# Sequence Changes in a Nanobody Against a Bacterial TusA Family Sulfurtransferase

The target is a sulfurtransferase TusA family protein from bacteria; the sequence shown may be a single domain of it.

Target sequence: MTADIAKSTVHWDAGEMGCGELLIELKFRLQELNPGSVMELITLDPGAKQDMPAWCRLTGHKLLFADHPKYKIENRQRRNQ

Starting nanobody, numbered sequentially along the chain and serving as the first reference: QVQLQESGGGLVQAGGSLRLSCAASGQTSSILAMGWFRQAPGKEREFVALIFSRSGRTYYADSVQGRFTISRDNAETTVYLQMNSLKPEDTAVYYCAAYASSLTSSGRYYEYWGQGTQVTVSS

Folding the sequences together gives this model.
């Protein structure tokens, strides 16, 4: 078994950050994580209810849980871009 | 629309320093973040550094952490990349990028790119 790629769970409380900035920062925060890691996100921006599922579908990340203001996103981004 | 113009590239010896600039023009009020990517010959473009316009929060690739610093001039919508302790593996075309909000829809963002500036680090 290849045990050297550690998956992690990280937490981010984005507060009232607007949805455009939220999604950009989410992209770069996920990019810092190993594939398969999970972001547990709290966001108060009501736009996230509509935008988070669409963004995950567009980028290929997996939305494991969505119950505003809480979301869980699995990092599915390949490092080769 | 946003237009980006990089400057400051050149030839520098290993261990040296160089400062890149990226000037944004056009609909700059829509810019949410600006940053730098680079592409060496035969390699994929890779992330280098990013700075958010409102918060000033920064992100760096692991390979440049501690050596490169991104900053900006709030008055002119210009970002800078201070590159210290340069190594031959930093040789690449450096691209400025801007992430801007969509004026017409959703919460999505557009990506804008400059034409790039060559940085060459000799050993």
């Amino acid at each position: 078994m290849t045990a050297d790629i550690a998956k992690s769970t990280v937490h981010w409380d984005a507060g009232e950050m607007g949805c455009g900035e939220l999604l950009i920062e989410l992209k770069f925060r996920l990019q810092e994580l190993n594939p398969g890691s999970v972001m547990e996100l709290i966001t108060l921006d009501p736009g996230a209810k509509q935008d988070m599922p669409a963004w995950c579908r567009l980028t290929g990340h997996k939305l494991l849980f969505a119950d505003h203001p809480k979301y869980k996103i699995e990092n599915r981004q390949r490092r080769n871009q | 629309q946003v237009q980006l113009q990089e400057s400051g590239g050149g030839l520098v010896q290993a261990g040296g320093s160089l400062r890149l600039s990226c000037a944004a023009s056009g609909q700059t009020s829509s810019i949410l973040a600006m940053g730098w990517f680079r592409q060496a010959p035969g390699k994929e473009r890779e992330f280098v550094a990013l700075i958010f316009s409102r918060s000033g929060r920064t992100y760096y690739a692991d390979s440049v952490q501690g050596r490169f610093t991104i900053s900006r001039d709030n008055a002119e919508t210009t970002v800078y990349l201070q590159m210290n302790s340069l190594k031959p593996e930093d040789t690449a075309v450096y691209y400025c990028a801007a992430y801007a909000s969509s004026l017409t829809s959703s919460g999505r963002y557009y990506e804008y790119w400059g034409q790039g500036t060559q940085v060459t680090v000799s050993s």

All structures and binding changes reported here are computed, by a model that judges predicted interfaces; none is measured.

## 1. Y99L

If Y99L is introduced, the predicted verdict for binding is a large impairment, and the reference stays as it is. Tyr99 lies in CDR3 of the binder, where its ring rests against Ile24 and Phe28 of the target. The model does not settle on a placement for the Leu99 variant, so its new contacts are unknown. Leu is still hydrophobic but has no aromatic ring, which suggests that greasiness alone does not replace Tyr beside Phe28.

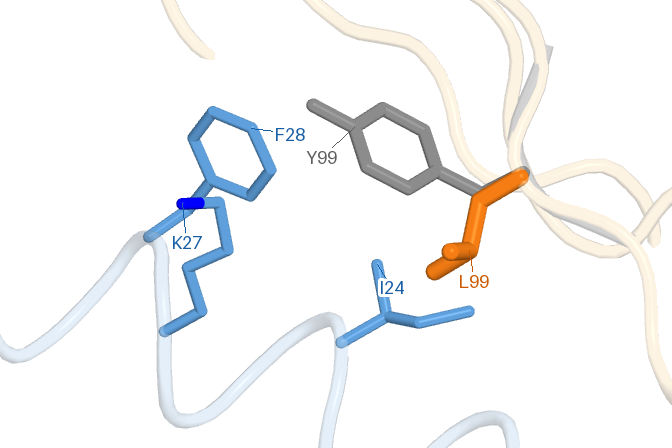
Close-up of Y99L, laid onto the earlier design's pose, with the old side chain in gray, the new one in orange and target residues including Ile24 and Phe28 in blue. These views use one predicted model apiece and draw its polar contacts as dashes; some don't hold up in repeat predictions, and the text doesn't count them.

## 2. R57Y

Following R57Y, the target is predicted to be bound far worse than by the reference, which is therefore kept. Arg57, in CDR2, forms a salt bridge with Glu25 of the target and also packs on it, although it sits near the like-charged Arg29. No reliable pose emerges for the Tyr57 variant. Tyr is uncharged and cannot form the salt bridge; losing that attraction to an acidic residue probably costs more than is gained by moving a positive charge away from Arg29.

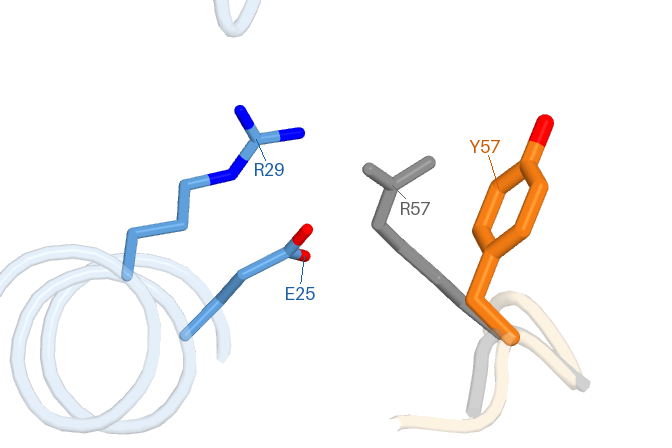
Close-up of R57Y, laid onto the earlier design's pose, with Glu25 and Arg29 of the target.

## 3. Y109L

Predicted binding affinity following Y109L turns out lower, and the change is not carried forward. Tyr109 is near the end of CDR3 and packs on Leu23 and Ile24, a nonpolar patch of the target. Leu109 would also be nonpolar, so a simple mismatch in polarity does not account for the loss. The variant's interface is not predicted with confidence, and the contacts leave the result unexplained.

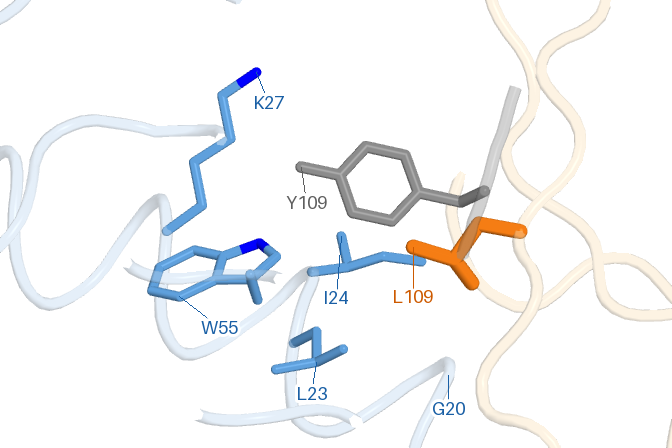
Close-up of Y109L, with target residues including Gly20, Leu23 and Ile24.

## 4. F52W

In terms of binding the target, F52W presumably makes the binder inferior to the reference, which remains in place. Phe52 belongs to CDR2 and packs on Glu21, Ile24 and Glu25 of the target. Trp keeps the aromatic character but is larger. The model gives no dependable position for it; a plausible inference is that the space beside these three residues does not easily take the extra bulk.

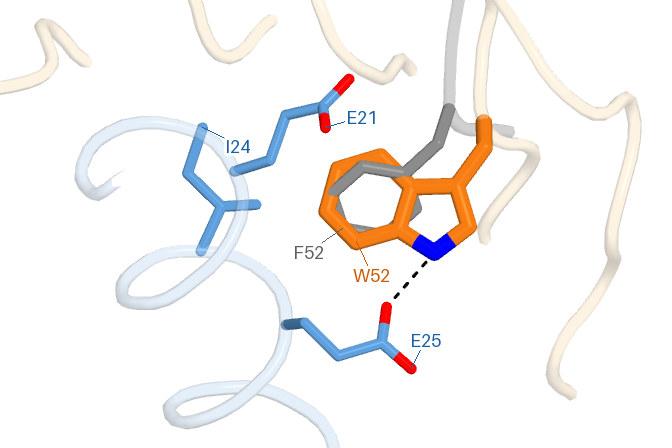
Close-up of F52W, with Glu21, Ile24 and Glu25 of the target.

## 5. F52M and Y99D

Here F52M and Y99D are examined together. Binding to the target is predicted to be greatly diminished by the pair, and neither change is kept. In the reference, Phe52 covers Glu21, Ile24 and Glu25, while Tyr99 covers Ile24 and Phe28. The double variant has no trustworthy pose. Asp99 would put a negative charge where an aromatic ring meets two hydrophobic target residues, a likely source of trouble, but this trial alone cannot divide the loss between the two positions.

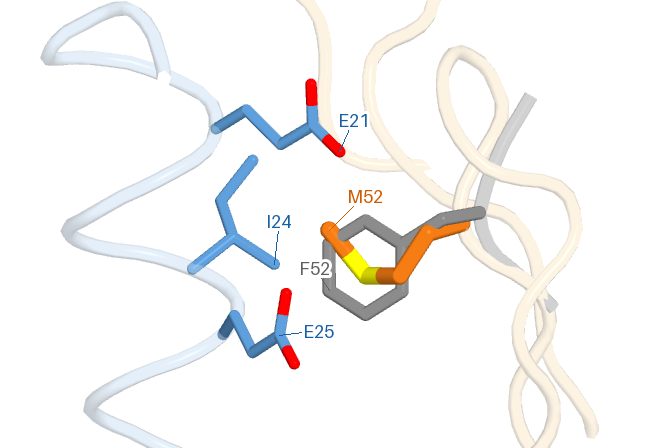
Close-up of F52M, laid onto the earlier design's pose, with Glu21, Ile24 and Glu25 of the target.

## 6. A33L

Carrying A33L, the binder is, in relation to the reference, predicted to be severely impaired in binding; the reference is unchanged. Ala33 is a small CDR1 residue that only grazes Ile24 of the target. Leu would offer more hydrophobic surface, and on polarity alone it might seem to suit Ile24. How the variant would sit is left uncertain by the model, but crowding by the larger side chain is a reasonable inference.

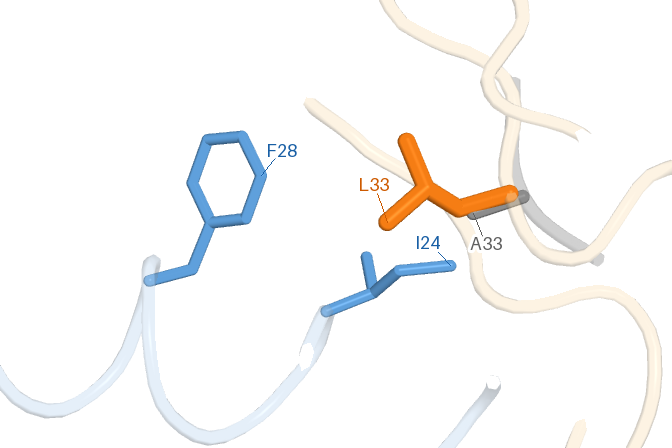
Close-up of A33L, laid onto the earlier design's pose, with Ile24 and Phe28 of the target.

## 7. F52Y and S106F

If F52Y and S106F are introduced together, the predicted verdict for binding is impairment, and both are set aside. Phe52 still packs on Glu21, Ile24 and Glu25 in the reference. Ser106, in CDR3, makes only a marginal contact with Asp51 of the target. Tyr52 would add a polar hydroxyl to the ring, and Phe106 would exchange a small polar side chain for a large hydrophobic one near an acidic residue. Either could be unfavorable, but the variant's contacts cannot be read with confidence and the two effects are not separated.

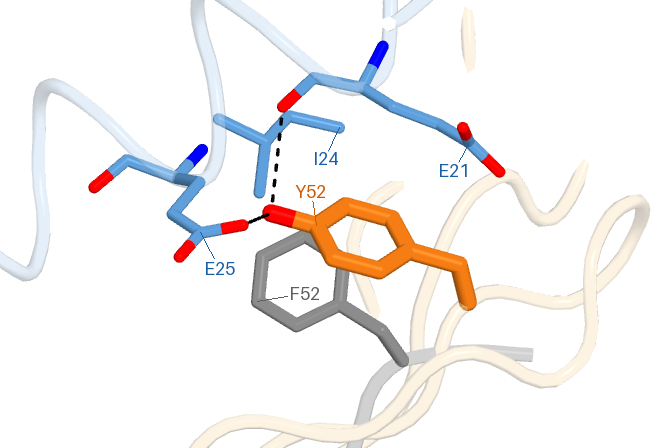
Close-up of F52Y, with Glu21, Ile24 and Glu25 of the target.

## 8. Y109E

Following Y109E, the target is predicted to be bound far worse than by the reference, which is retained. The position is again that of Tyr109, packed on Leu23 and Ile24. Glu carries a negative charge and offers these hydrophobic residues no favorable partner, so a charge placed against a nonpolar patch is the probable reason. The variant's actual arrangement is not resolved by the model.

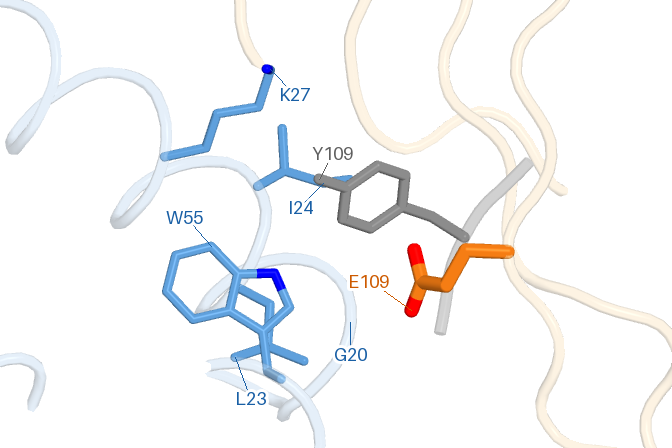
Close-up of Y109E, laid onto the earlier design's pose, with target residues including Gly20, Leu23 and Ile24.

## 9. F52M

Predicted binding affinity following F52M turns out higher, and the Met52 design becomes the new reference. Met52 keeps the packing on Ile24 and Glu25 but gives up the direct contact of Phe52 with Glu21. Two neighbors in the binder make up for this: Leu32 and Arg54 now pack on Glu21. The inference is that a slimmer, flexible hydrophobic side chain lets the surroundings fit the target more fully. Since F52M is favorable alone, the heavy loss when it was paired with Y99D points to Asp99.

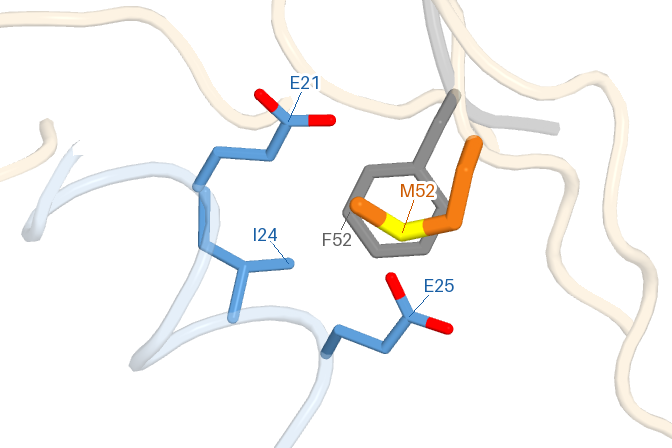
Close-up of F52M, with Glu21, Ile24 and Glu25 of the target.

## 10. Y59L

In terms of binding the target, Y59L presumably makes the binder far inferior to the reference, so the change is dropped. Tyr59, in CDR2, is one of the most connected residues of the interface: it hydrogen-bonds to Glu25 and Arg29 and packs on Glu25, Phe28, Arg29 and Glu32 of the target. Leu has neither the ring nor the hydroxyl of Tyr. Either loss might matter, and this trial does not tell them apart; the model offers no firm pose for Leu59.

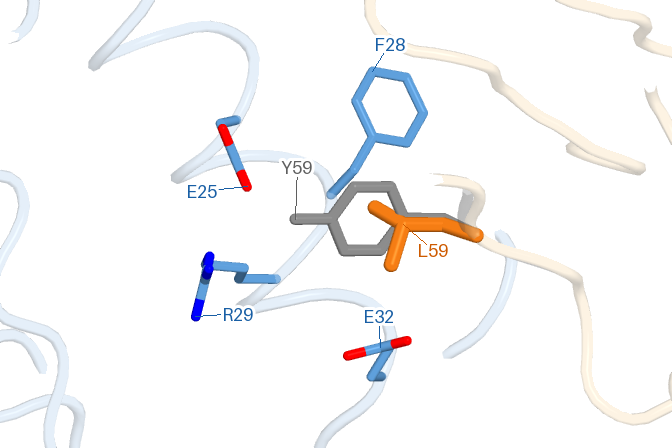
Close-up of Y59L, laid onto the earlier design's pose, with Glu25, Phe28, Arg29 and Glu32 of the target.

## 11. L32N and S106D

Here L32N and S106D are examined together. Binding to the target is predicted to be strongly diminished by them, and the reference stands. Leu32, in CDR1, packs on Gly20, Glu21 and Ile24; Ser106 lightly touches Asp51. Asn32 would bring a polar side chain to a largely hydrophobic contact, and Asp106 would set one negative charge near another. Both are plausible penalties, but the combined trial does not assign the loss, and the new contacts are undetermined.

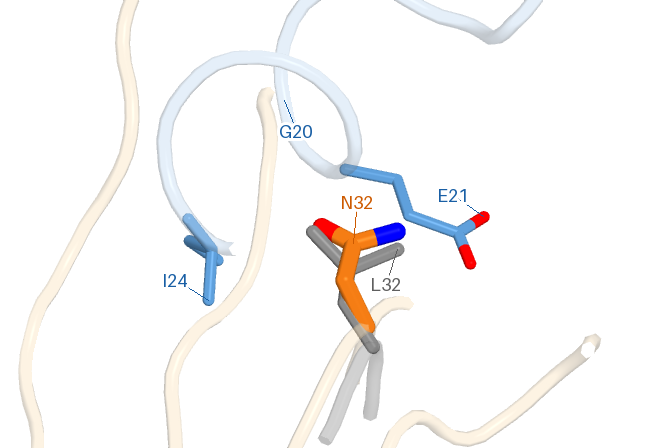
Close-up of L32N, with Gly20, Glu21 and Ile24 of the target.

## 12. L32K and Y59I

Carrying L32K and Y59I, the binder is, in relation to the reference, predicted to be greatly impaired in binding, and neither change is adopted. Lys32 would replace the hydrophobic contact of Leu32 with a charged side chain, while Ile59 would remove the ring and hydrogen bonds of Tyr59. The outcome resembles that of Y59L, which also puts an aliphatic residue at position 59. The share due to Lys32 remains open, and the pose is too uncertain to help.

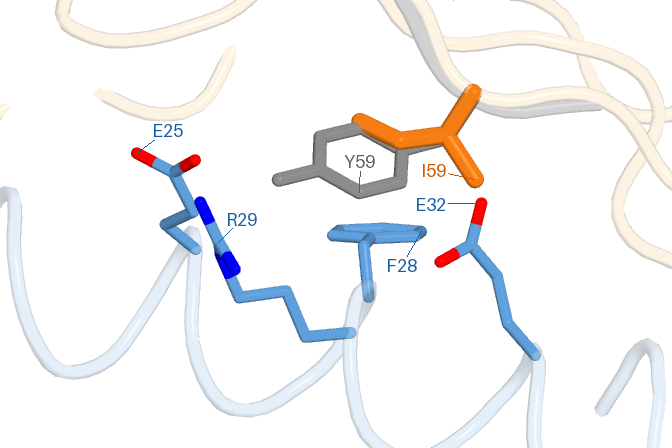
Close-up of Y59I, laid onto the earlier design's pose, with Glu25, Phe28, Arg29 and Glu32 of the target.

## 13. Y99R and Y109F

If Y99R and Y109F are introduced together, the predicted verdict for binding is a large impairment; the reference is kept. Tyr99 packs on Ile24 and Phe28, and Tyr109 on Leu23 and Ile24. Arg99 would substitute a long, positively charged side chain for the ring, whereas Phe109 would lose only a hydroxyl. The exchange at 99 is the more drastic chemically, and a charge facing hydrophobic residues is a likely cost. Still, the effect of Phe109 is not isolated, and no clear placement is predicted.

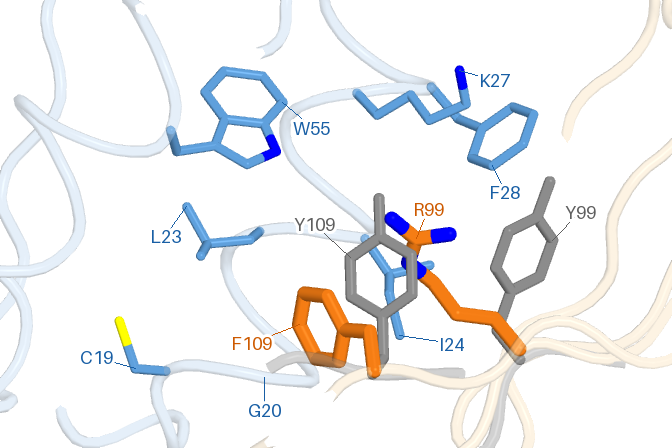
Close-up of Y99R and Y109F, laid onto the earlier design's pose, with target residues including Leu23, Ile24 and Phe28.

## 14. S101Q and Y109V

Following S101Q and Y109V, the target is predicted to be bound better than by the reference, and the double variant takes its place. Val109 packs on Gly20 and Ile24, where Tyr109 packed on Leu23 and Ile24. Gln101, also in CDR3, lightly touches Gly20, whereas Ser101 had no steady contact with the target. Arg57 additionally packs on Arg29. A small hydrophobic side chain at 109 may allow closer approach to Gly20, but the gain belongs to the pair. Why Val109 fares well here when Leu109 did not in the earlier Phe52 design is not explained by the contacts.

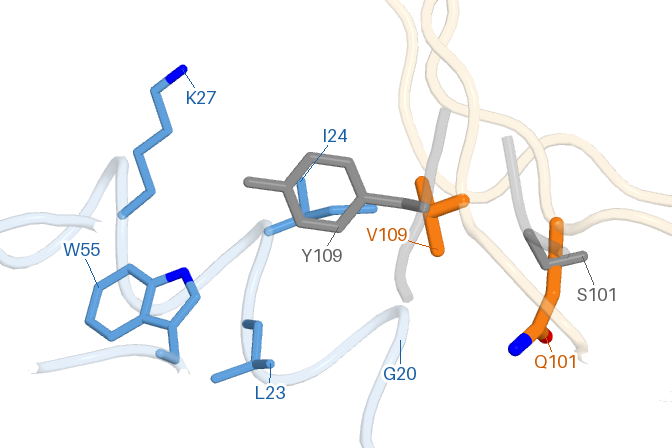
Close-up of S101Q and Y109V, with target residues including Gly20, Leu23 and Ile24.

## 15. Y110E

Predicted binding affinity following Y110E turns out lower, and the change is not retained. Tyr110, in CDR3, has no steady contact with the target, and neither does Glu110. The listed contacts therefore do not explain the loss. An indirect effect within the binder is possible, but nothing here demonstrates it.

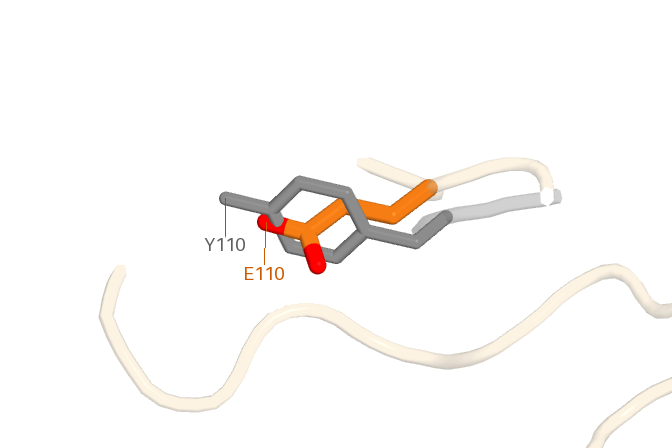
Close-up of Y110E, with no target residue close enough to be drawn.

## 16. Y99D and Q101L

In terms of binding the target, Y99D and Q101L together presumably make the binder far inferior to the reference, which remains unchanged. Tyr99 still packs on Ile24 and Phe28, and Gln101 has its slight contact with Gly20. Asp99 again replaces a ring with a negative charge at a hydrophobic site, the likelier cause given the earlier loss with Y99D. The part played by Leu101 is not isolated, and the variant's pose is unclear.

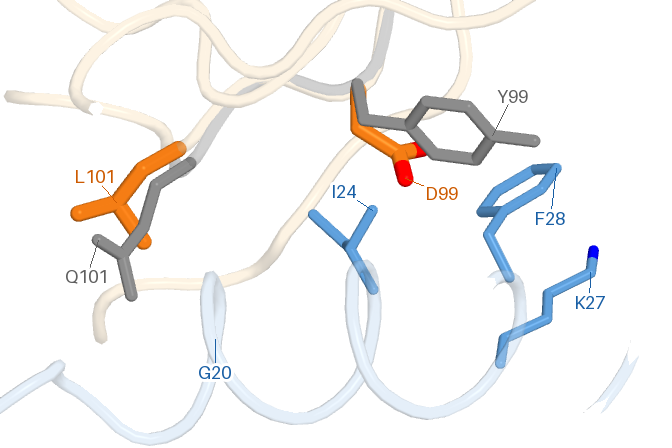
Close-up of Y99D and Q101L, laid onto the earlier design's pose, with target residues including Gly20, Ile24 and Phe28.

## 17. Y59F

Here Y59F is examined. Binding to the target is predicted to be enhanced by it, and the Phe59 design becomes the reference. Phe59 gives up the hydrogen bonds of Tyr59 to Glu25 and Arg29 but keeps all of its packing, on Glu25, Phe28, Arg29 and Glu32. Nearby, Arg57 moves its salt bridge from Glu25 to Glu32 and no longer packs on Arg29. The inference is that the aromatic ring matters more at this position than the hydroxyl, in line with the losses predicted when aliphatic residues stood here.

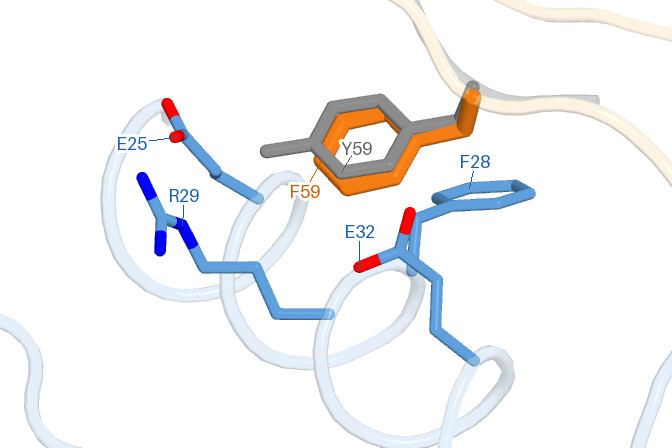
Close-up of Y59F, with Glu25, Phe28, Arg29 and Glu32 of the target.

## 18. S55Q and F59Y

Carrying S55Q and F59Y, the binder is, in relation to the reference, predicted to be severely impaired in binding, so the Phe59 design is kept. Tyr59 regains its hydrogen bonds to Glu25 and Arg29 while maintaining the packing. Arg57 again pairs with Glu25, and Arg54 gains a salt bridge with Glu21. Gln55, in CDR2, lightly touches Met17, Glu21 and Glu25, where Ser55 only brushed Glu25. Against these gains, Leu32 loses its packing on Glu21 and Asp62 its packing on Asn80. The added polar contacts evidently do not ensure a better prediction, but the size of the loss is not fully explained, nor is it divided between the two changes.

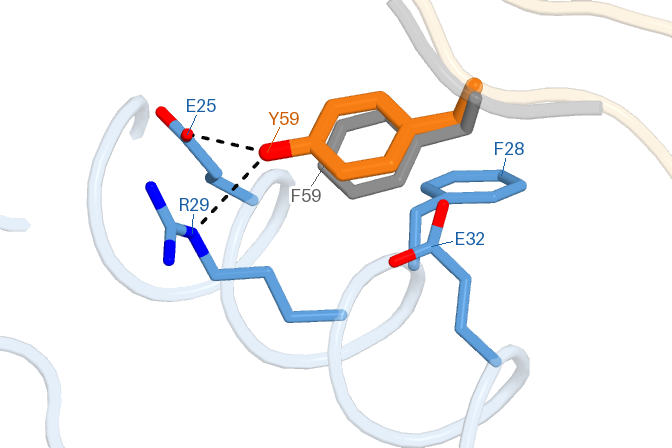
Close-up of F59Y, with Glu25, Phe28, Arg29 and Glu32 of the target.

## Final design

The overall best is the design from trial 17, which carries F52M, Y59F, S101Q and Y109V. It is predicted to bind far better than the starting nanobody.

Final sequence: QVQLQESGGGLVQAGGSLRLSCAASGQTSSILAMGWFRQAPGKEREFVALIMSRSGRTFYADSVQGRFTISRDNAETTVYLQMNSLKPEDTAVYYCAAYAQSLTSSGRVYEYWGQGTQVTVSS

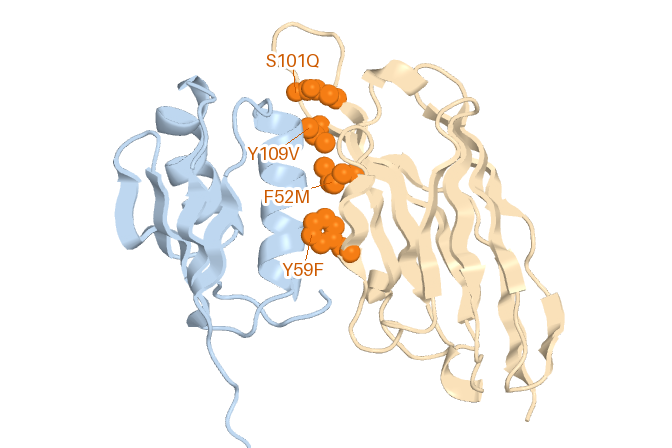
The whole final complex, with the target in pale blue, the binder in pale orange and the side chains that differ from the start as orange spheres.

## What this target wants from a binder

The predictions favor a largely hydrophobic binder surface against the target's helical stretch from Gly20 to Glu32, framed by a few charged contacts. Tyr99 is central: it packs on Ile24 and Phe28, and every trial that replaces it, with Leu, Asp or Arg, is predicted to be far worse, though only Leu is tested alone. Position 59 favors an aromatic ring over Phe28 and its neighbors. Phe is preferred to Tyr, while Leu, and Ile in combination, fare badly.

Position 52 favors the slim, flexible Met over Phe; Trp is unfavorable, as is Tyr in combination. At 109, Val is part of a favorable pair, whereas Leu and Glu lose in the earlier design, so small and hydrophobic is a tentative guide. Leu32 suits Gly20, Glu21 and Ile24, and the polar or charged replacements there occur only in losing pairs. Ala33 is best left small.

Among the charged contacts, Arg57 answers the target's acidic residues, Glu25 at first and Glu32 in the final design, and replacing it with Tyr is costly. Asp62 forms a salt bridge with Arg79 and a hydrogen bond to Asn80 in the target's loop. Phe47 and Leu50 add packing on Phe28. These last three positions are never varied, so their importance is inferred from contacts alone.

The main things to avoid are charges facing Ile24 and Phe28, extra bulk at positions 33 and 52, and the assumption that more hydrogen bonds mean better binding. Tyr110 also deserves caution: changing it to Glu is unfavorable even though it has no steady contact with the target.